# Designing a nanobody against an HTH arsR-type domain-containing protein

The target is an HTH arsR-type domain-containing protein from Alphaproteobacteria: MPSRIIVSRDLAELLKLLAHPDRLRMIEELRNGELDVSGIAEALMLPATRVSQHLAQMRAHRLVEERRDGRNHYYRLSHPHLAEWVVDALQFVDIRNRLDEAEHIDTARALWSAGAKTPSH

The starting nanobody, numbered sequentially rather than by an antibody scheme: QVQLQESGGGLVQAGGSLRLSCAASGTSVRLSYMGWYRQAPGKEREFVATISVLGTIKYADSVKGRFTISRDNAKNTVYLQMNSLKPEDTAVYYCAVLNEKTRKVAYWGQGTQVTVSS

The two are predicted to dock like this:
């Protein structure tokens, strides 16, 4: 059984990897399936070279998986719940002077998660 | 109880501009998947623009380059800037909060009429 004593170090390394606004937006865009570099670049309005660099680092750390289909390379999240977790983390962003936003966070989270029970709505 | 109130619609001549506003209550615009849809008489309601929780923006092909979605988190408001308006943009415009997983609209606003005359 691997030691859990270094769990805090492992989480810190994940957080370092996620500490880029473009990567967070890429994770959000991949929440519902796979995309190739062009699809991600178009969605984020970033150069394809920048997207490829992010994907290479994310793949090296197993945050995304690559699937080849001929000459096309598609990427998907290794852990589909990562996107939900990233959005949930916004509840910890500094909200001084916005205390009413805490009640709205629960509403927004419910809208993010509820599709699992009623996907046709 | 999420409520969305659109404003800023009206009559405008072709080539003109309008800015629609959507004031939200009961949810945080900063943390919500928001969109604009429109419905012309006798037609199905159609997608216009969305902005994701983390700020990724998408537009319908028919409005790209002319319309801009944005939000003001301090005012809890979403905007649709509509430039170079055409008669085919005539519709009731609806603000929406979407369920992120299903991509279905969870809450609709009441709508604001935009009429573009030739």
């Amino acid at each position: 059984m691997p030691s859990r004593i270094i769990v805090s170090r492992d989480l810190a390394e994940l957080l370092k990897l996620l500490a880029h606004p473009d990567r967070l937006r890429m994770i959000e865009e991949l929440r519902n399936g796979e995309l190739d570099v062009s699809g991600i670049a178009e969605a984020l309005m970033l150069p394809a070279t920048r997207v490829s660099q992010h994907l290479a680092q994310m793949r090296a750390h197993r945050l995304v998986e690559e699937r080849r289909d001929g000459r096309n390379h598609y990427y998907r999240l290794s852990h589909p719940h990562l996107a939900e977790w990233v959005v949930d983390a916004l509840q910890f962003v500094d909200i001084r002077n916005r205390l009413d936003e805490a009640e709205h966070i629960d509403t927004a989270r419910a809208l993010w998660s509820a599709g699992a029970k009623t996907p046709s709505h | 109880q999420v409520q969305l109130q659109e404003s800023g619609g009206g009559l405008v001549q072709a080539g003109g501009s309008l800015r629609l506003s959507c004031a939200a209550s009961g949810t945080s615009v900063r943390l919500s998947y928001m969109g604009w849809y429109r419905q012309a008489p006798g037609k199905e309601r159609e997608f216009v623009a969305t902005i994701s929780v983390l700020g990724t923006i998408k537009y319908a092909d028919s409005v790209k380059g002319r319309f801009t979605i944005s939000r003001d988190n301090a005012k809890n408001t979403v905007y649709l800037q509509m430039n170079s308006l055409k008669p085919e943009d005539t519709a009731v415009y609806y603000c929406a909060v979407l369920n992120e997983k299903t991509r279905k609209v969870a809450y609709w606003g009441q709508g604001t009429q935009v009429t573009v005359s030739s």

Nothing here is measured; all structures and effects on binding are computed predictions.

## Design 1: Ser52Thr

Is Ser52Thr a poorer binder than the starting design, our first reference?

Result: No, it is predicted to be about equivalent. In CDR2, threonine keeps serine's hydrogen bond to target Glu28, probably the feature that matters. Its methyl group adds packing there without clear benefit, so Ser52 stays.

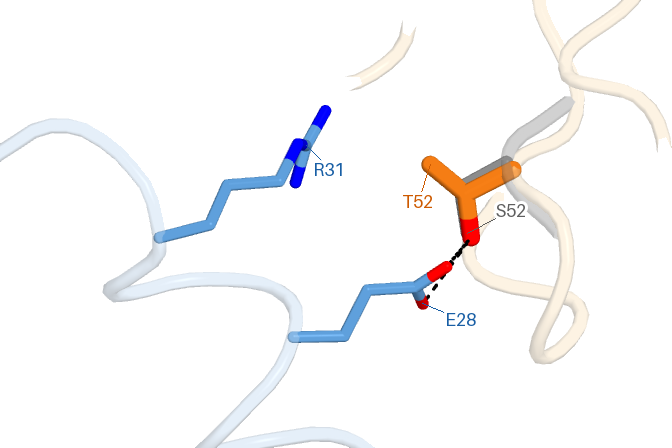
Ser52Thr near target Glu28 and Arg31, with the old side chain gray, the new one orange and target residues blue. Here and below, any dashes link polar atoms that lie close in one sampled model; the text counts only contacts that most of the models share.

## Design 2: Thr56Asn/Arg103Glu

Can Thr56Asn/Arg103Glu out-bind the reference?

Result: No, its predicted binding falls far short. Thr56 in CDR2 hydrogen-bonds to target Arg25, while Arg103 in CDR3 sits near the like-charged target Arg31. Reversing that charge looks sensible, but the variant has no reliable placement, and either replacement could be responsible.

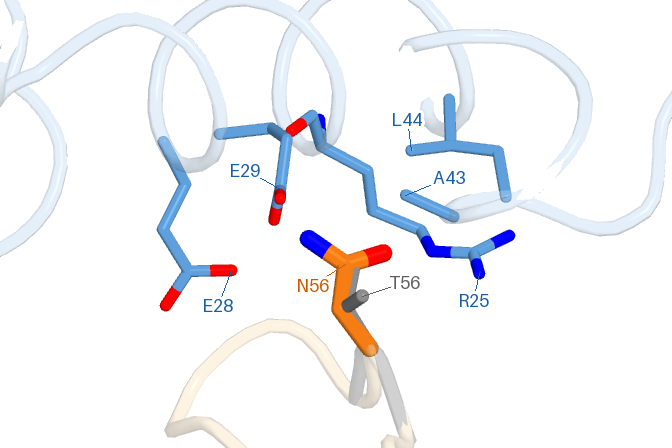
Thr56Asn overlaid on the reference pose, near target Arg25, Glu29 and Ala43.

## Design 3: Gly26Met

Should we worry that Gly26Met might harm binding?

Result: Yes, binding is predicted to worsen. Gly26 in CDR1 has no steady target contact, so lost contacts cannot explain the uncertain pose. The loop may need glycine's backbone freedom.

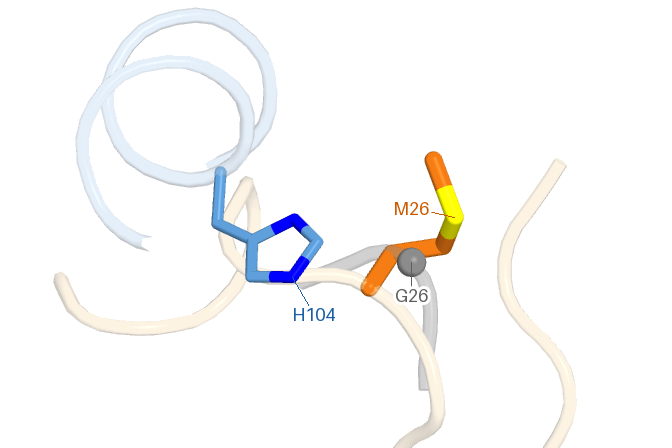
Gly26Met overlaid on the reference pose, near target His104.

## Design 4: Ser28Ile/Glu100Arg

Suppose we swap in Ser28Ile/Glu100Arg. Is that an upgrade?

Result: No, a predicted downgrade, with no dependable pose. Ser28 in CDR1 has no steady contact, but Glu100 in CDR3 forms a salt bridge with target Arg31. Arginine could turn that attraction into repulsion, though the pair does not isolate this effect.

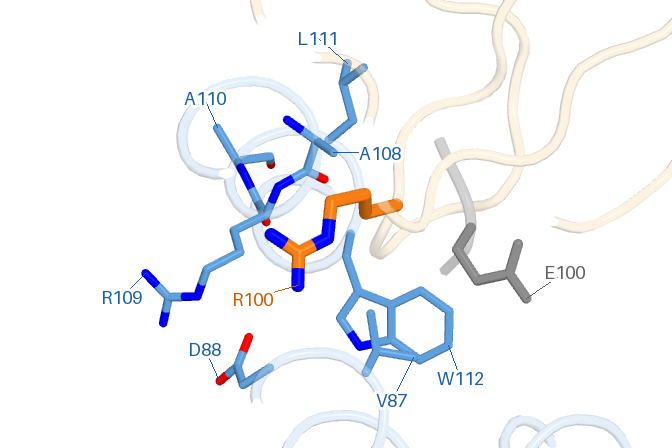
Glu100Arg overlaid on the reference pose, near target Val87, Leu111 and Trp112.

## Design 5: Thr56Tyr

How does Thr56Tyr compare with the reference in affinity?

Result: It is predicted to fall far short, and its placement is unresolved. Tyrosine has a hydroxyl too, but on a long, rigid side chain that probably cannot reproduce threonine's hydrogen bond to target Arg25 in the same space.

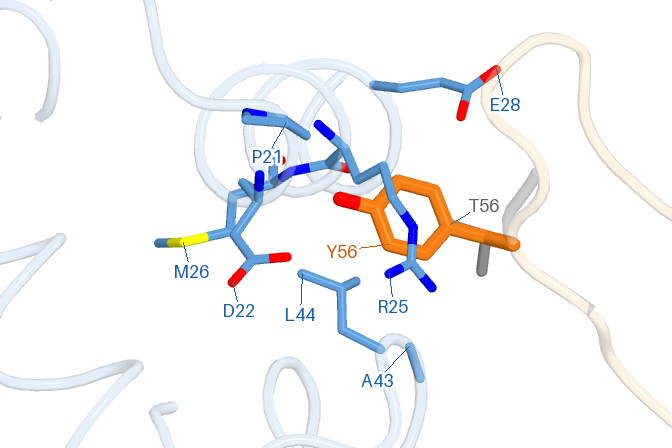
Thr56Tyr overlaid on the reference pose, near target Arg25, Ala43 and Leu44.

## Design 6: Val53His/Leu54Ala

Would Val53His/Leu54Ala hurt the binder's grip?

Result: Yes, predicted binding weakens sharply, leaving no clear pose. Both CDR2 residues hydrogen-bond to target Glu28 through their backbones. Val53 also rests on target Val87, and Leu54 on target Leu24, Glu28 and Leu90. A polar ring and a shortened side chain could each spoil this largely hydrophobic fit.

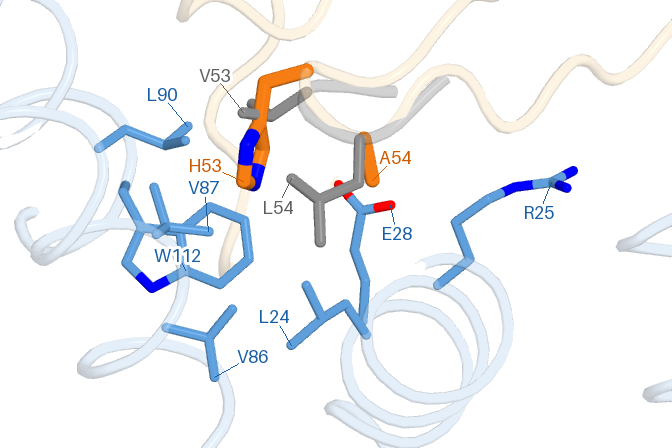
Val53His/Leu54Ala overlaid on the reference pose, near target Leu24, Glu28, Val87 and Leu90.

## Design 7: Ile57Ala/Thr102Asn

Is Ile57Ala/Thr102Asn a poorer binder than the reference?

Result: No, it is predicted to bind better and becomes the reference. Ile57 in CDR2 only grazes target Ala43, and neither Ala57 nor CDR3 position 102, before or after, makes a steady contact. Elsewhere, binder Tyr33 gains packing on target Arg31, and the binder's Glu100 backbone bonds to target Asn32. The benefit seems indirect and cannot be assigned to either replacement.

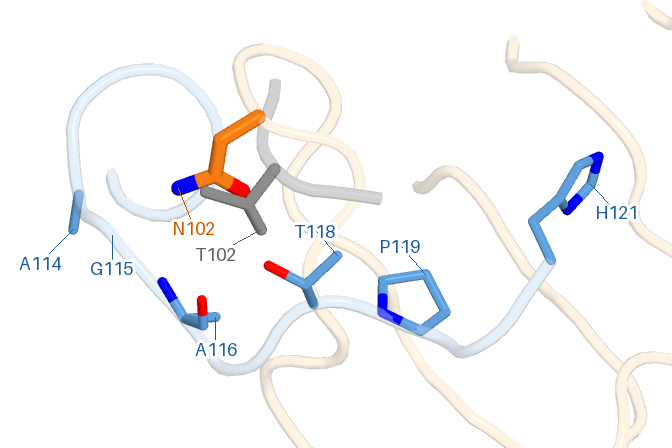
Thr102Asn near target Ala114, Gly115 and Ala116.

## Design 8: Leu54Ser

Can Leu54Ser out-bind the reference?

Result: No, it falls far short in the prediction, without a settled pose. Leu54 now lies against target Leu24, Arg25, Glu28 and Leu90. Small, polar serine probably leaves that surface poorly covered.

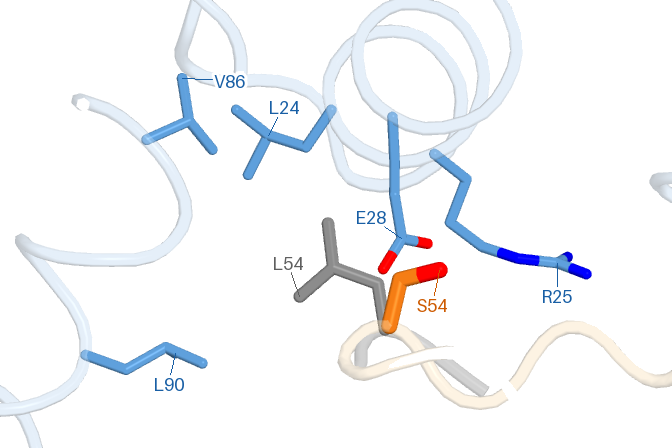
Leu54Ser overlaid on the reference pose, near target Leu24, Arg25, Glu28 and Leu90.

## Design 9: Thr27Ser/Leu54Phe

Is there reason to fear that Thr27Ser/Leu54Phe might harm binding?

Result: Yes, predicted binding is much worse and the pose is uncertain. Thr27 in CDR1 has no steady contact, so suspicion falls on position 54, although the pair cannot prove it. Phenylalanine is hydrophobic, but its flat ring may not fit where leucine does.

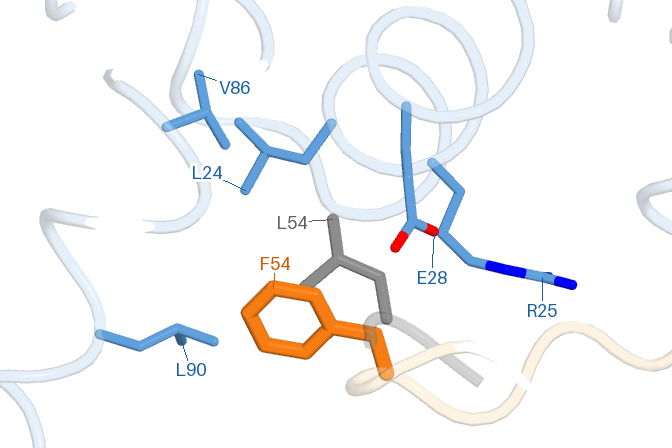
Leu54Phe overlaid on the reference pose, near target Leu24, Val86 and Leu90.

## Design 10: Ser28Ile

Suppose we make Ser28Ile alone. Is that an upgrade?

Result: No, a large predicted downgrade, with no trustworthy placement. The binder's Ser28 still lacks a steady contact, so the contacts offer no explanation. A bulky, branched side chain may disturb CDR1, and may also have contributed in Design 4.

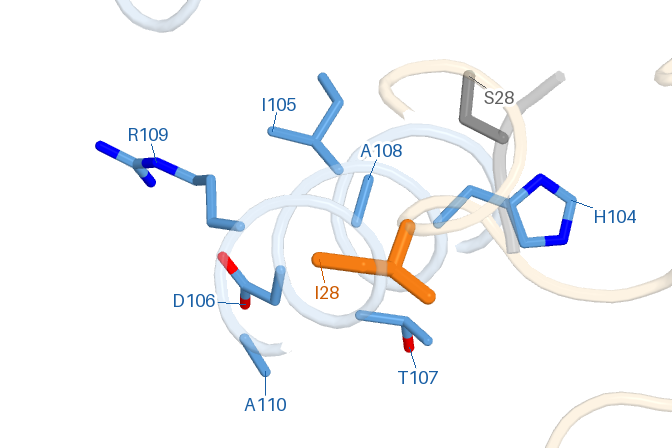
Ser28Ile overlaid on the reference pose, near target His104, Thr107 and Ala108.

## Design 11: Gly26Pro

How does the affinity of Gly26Pro compare with the reference?

Result: It is predicted to be far weaker, with no clear binding position. Again, Gly26 has no steady contact to lose. Proline restricts the backbone, so this result, like methionine's, suggests that CDR1 needs a shape glycine allows.

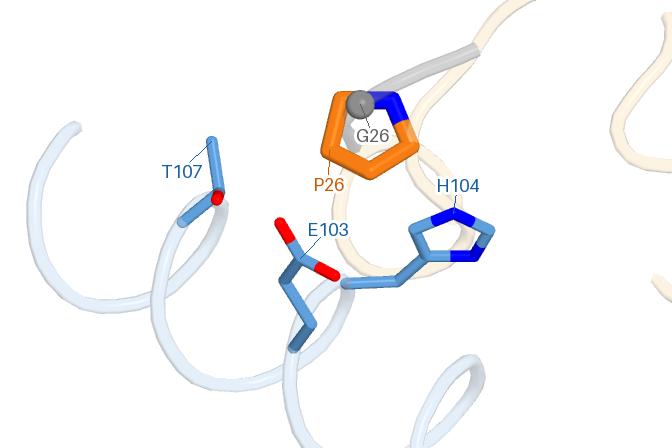
Gly26Pro overlaid on the reference pose, near target Glu103, His104 and Thr107.

## Design 12: Ala106Met

Would Ala106Met loosen the binder's hold?

Result: Yes, it is predicted to weaken binding. Ala106 in CDR3 has no steady target contact, and the variant cannot be placed reliably, so the cause is unclear. The longer side chain might crowd the loop.

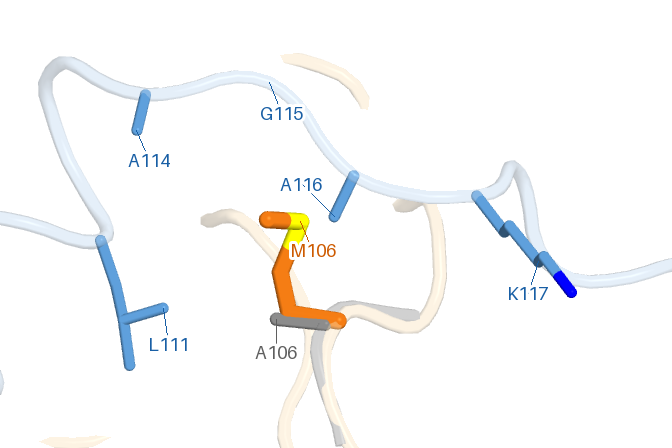
Ala106Met overlaid on the reference pose, near target Leu111 and Ala114.

## Design 13: Lys58His

Is Lys58His a poorer binder than the reference?

Result: No, it is a better predicted binder and becomes the reference. In CDR2, lysine's salt bridge with target Glu29 gives way to a histidine hydrogen bond. Binder Arg103 gains packing on target Asn32, while the binder's Glu100 backbone loses its bond there. A compact, less flexible partner may suit Glu29 better than a long charged one.

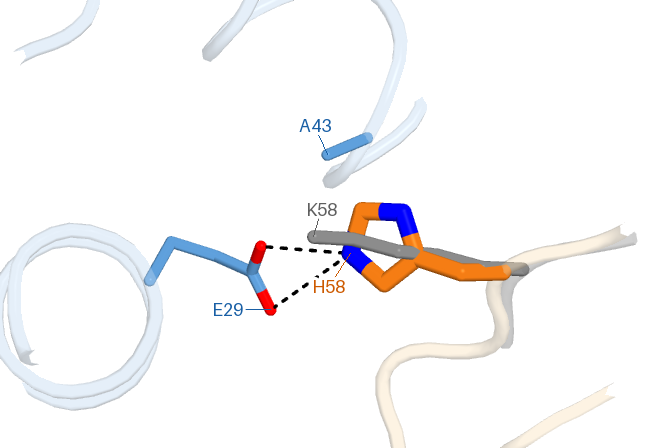
Lys58His near target Glu29 and Ala43.

## Design 14: Glu100Tyr

Can Glu100Tyr out-bind the reference?

Result: Yes, it is predicted to, and it becomes the reference. The salt bridge with target Arg31 goes, but tyrosine hydrogen-bonds to target Glu28 and packs against target Glu28, Arg31, Ala83, Glu84, Val87 and Trp112. Its backbone bonds to target Arg31 and to the backbone of target Leu111. A ring with a polar tip seems well matched to this mixed surface.

Binder Tyr33 loses its contacts with target Glu28 and Arg31. Meanwhile, binder Ser28 gains a hydrogen bond to target Glu101, and binder Leu31 and Leu54 reach target Ala108 and Val87, respectively.

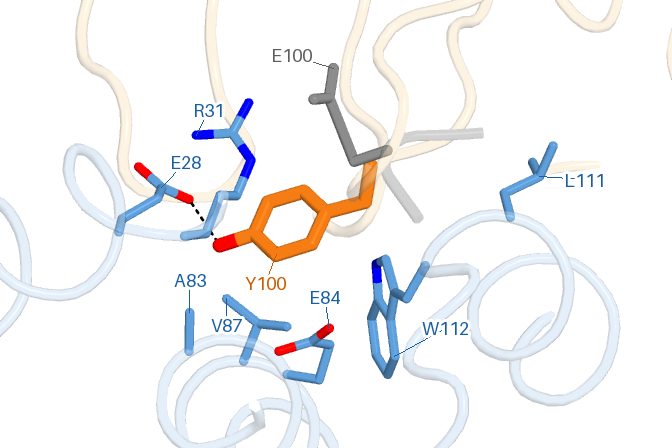
Glu100Tyr among target Glu28, Arg31, Val87, Leu111 and Trp112.

## Design 15: His58Lys/Lys101Phe

Should we worry about what His58Lys/Lys101Phe does to binding?

Result: Yes, predicted binding worsens greatly, with no firm pose. The first replacement undoes the favorable Lys58His. The second removes a CDR3 lysine that forms a salt bridge with target Glu84 and hydrogen-bonds to the backbones of target Arg31 and Pro80. A phenylalanine side chain can do neither, though both replacements may share the blame.

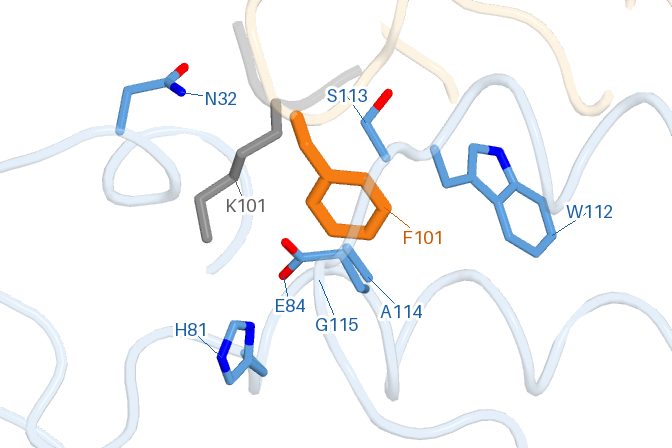
Lys101Phe overlaid on the reference pose, near target Asn32, His81 and Glu84.

## Design 16: Leu54Val

Suppose we swap in Leu54Val. Is that an upgrade?

Result: No, a large predicted downgrade, with an unreliable pose. Leu54 here touches target Leu24, Arg25, Glu28 and Val87, and valine is shorter and branches nearer the backbone. Taken with the alanine, serine and phenylalanine variants, this suggests that leucine's shape matters as well as its hydrophobicity.

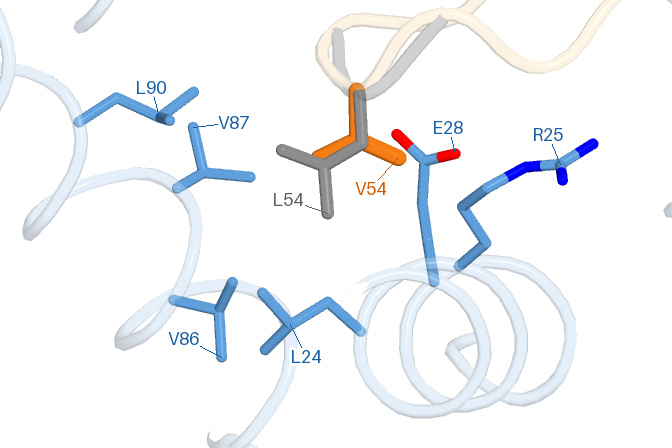
Leu54Val near target Leu24, Arg25, Glu28 and Val87.

## Design 17: Lys101Arg

How does Lys101Arg compare with the reference in affinity?

Result: The predictions match closely, so Lys101 stays. Arginine keeps the salt bridge with target Glu84 and the hydrogen bonds to target Arg31, Asn32 and Pro80. It trades packing on target Arg31 and Glu84 for packing and a hydrogen bond at target His81. Either long, positive side chain seems to serve.

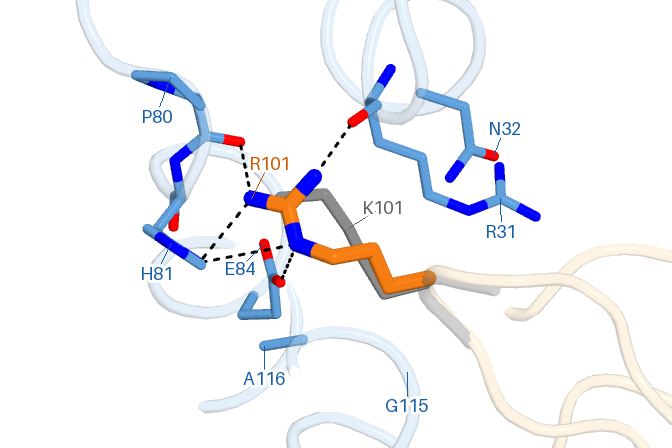
Lys101Arg near target Arg31, Pro80, His81 and Glu84.

## Design 18: Gly26Leu/His58Val

Would Gly26Leu/His58Val hurt the binder's grip?

Result: Yes, predicted binding drops sharply and the placement becomes uncertain. Gly26 now brushes target His104 and Thr107, and earlier replacements there fare poorly. Valine also cannot supply histidine's hydrogen bond to target Glu29. Either change could account for the loss.

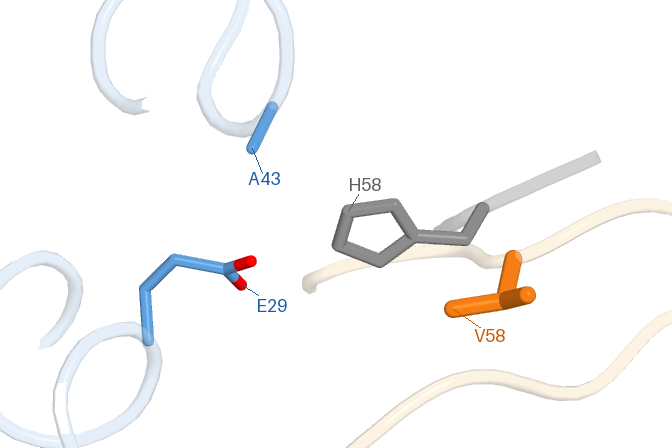
His58Val near target Glu29 and Ala43.

## What this target wants from a binder

The best design overall is Design 14, carrying Ile57Ala, Lys58His, Glu100Tyr and Thr102Asn. It is predicted to bind far better than the start, with a confidently modelled interface.

Its sequence: QVQLQESGGGLVQAGGSLRLSCAASGTSVRLSYMGWYRQAPGKEREFVATISVLGTAHYADSVKGRFTISRDNAKNTVYLQMNSLKPEDTAVYYCAVLNYKNRKVAYWGQGTQVTVSS

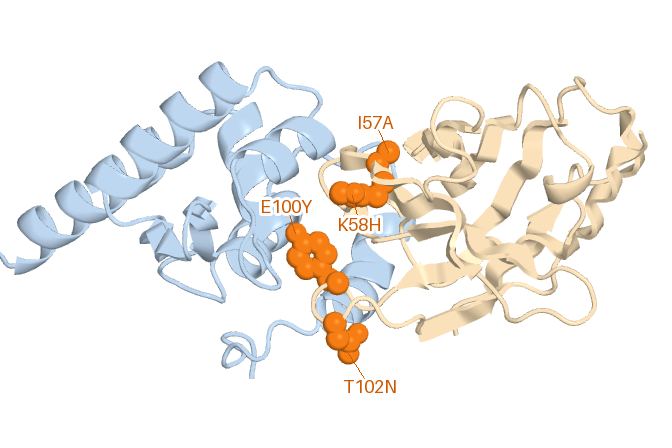
The final complex, with the target pale blue, the binder pale orange and side chains that differ from the start as orange spheres.

In CDR2, the predictions favor a small hydroxyl residue at 52 and the backbones of Val53 and Leu54 bonding to target Glu28. They favor leucine at 54 against target Leu24 and Val87, threonine at 56 for target Arg25, and histidine at 58 for target Glu29.

In CDR3, they favor tyrosine at 100, spanning target Glu28, Val87 and Trp112, and lysine or arginine at 101 for target Glu84. Ala57 and Asn102 are supported only as a pair. CDR1 adds binder Ser28 and Arg30 against target Glu101, and binder Leu31 against target Leu90, Ala108 and Trp112, though positions 30 and 31 are never varied.

The predictions argue against replacing the binder's Gly26 or Leu54, and against bulky side chains at its positions 28, 56 and 106. Even a residue with no steady target contact can matter to predicted binding.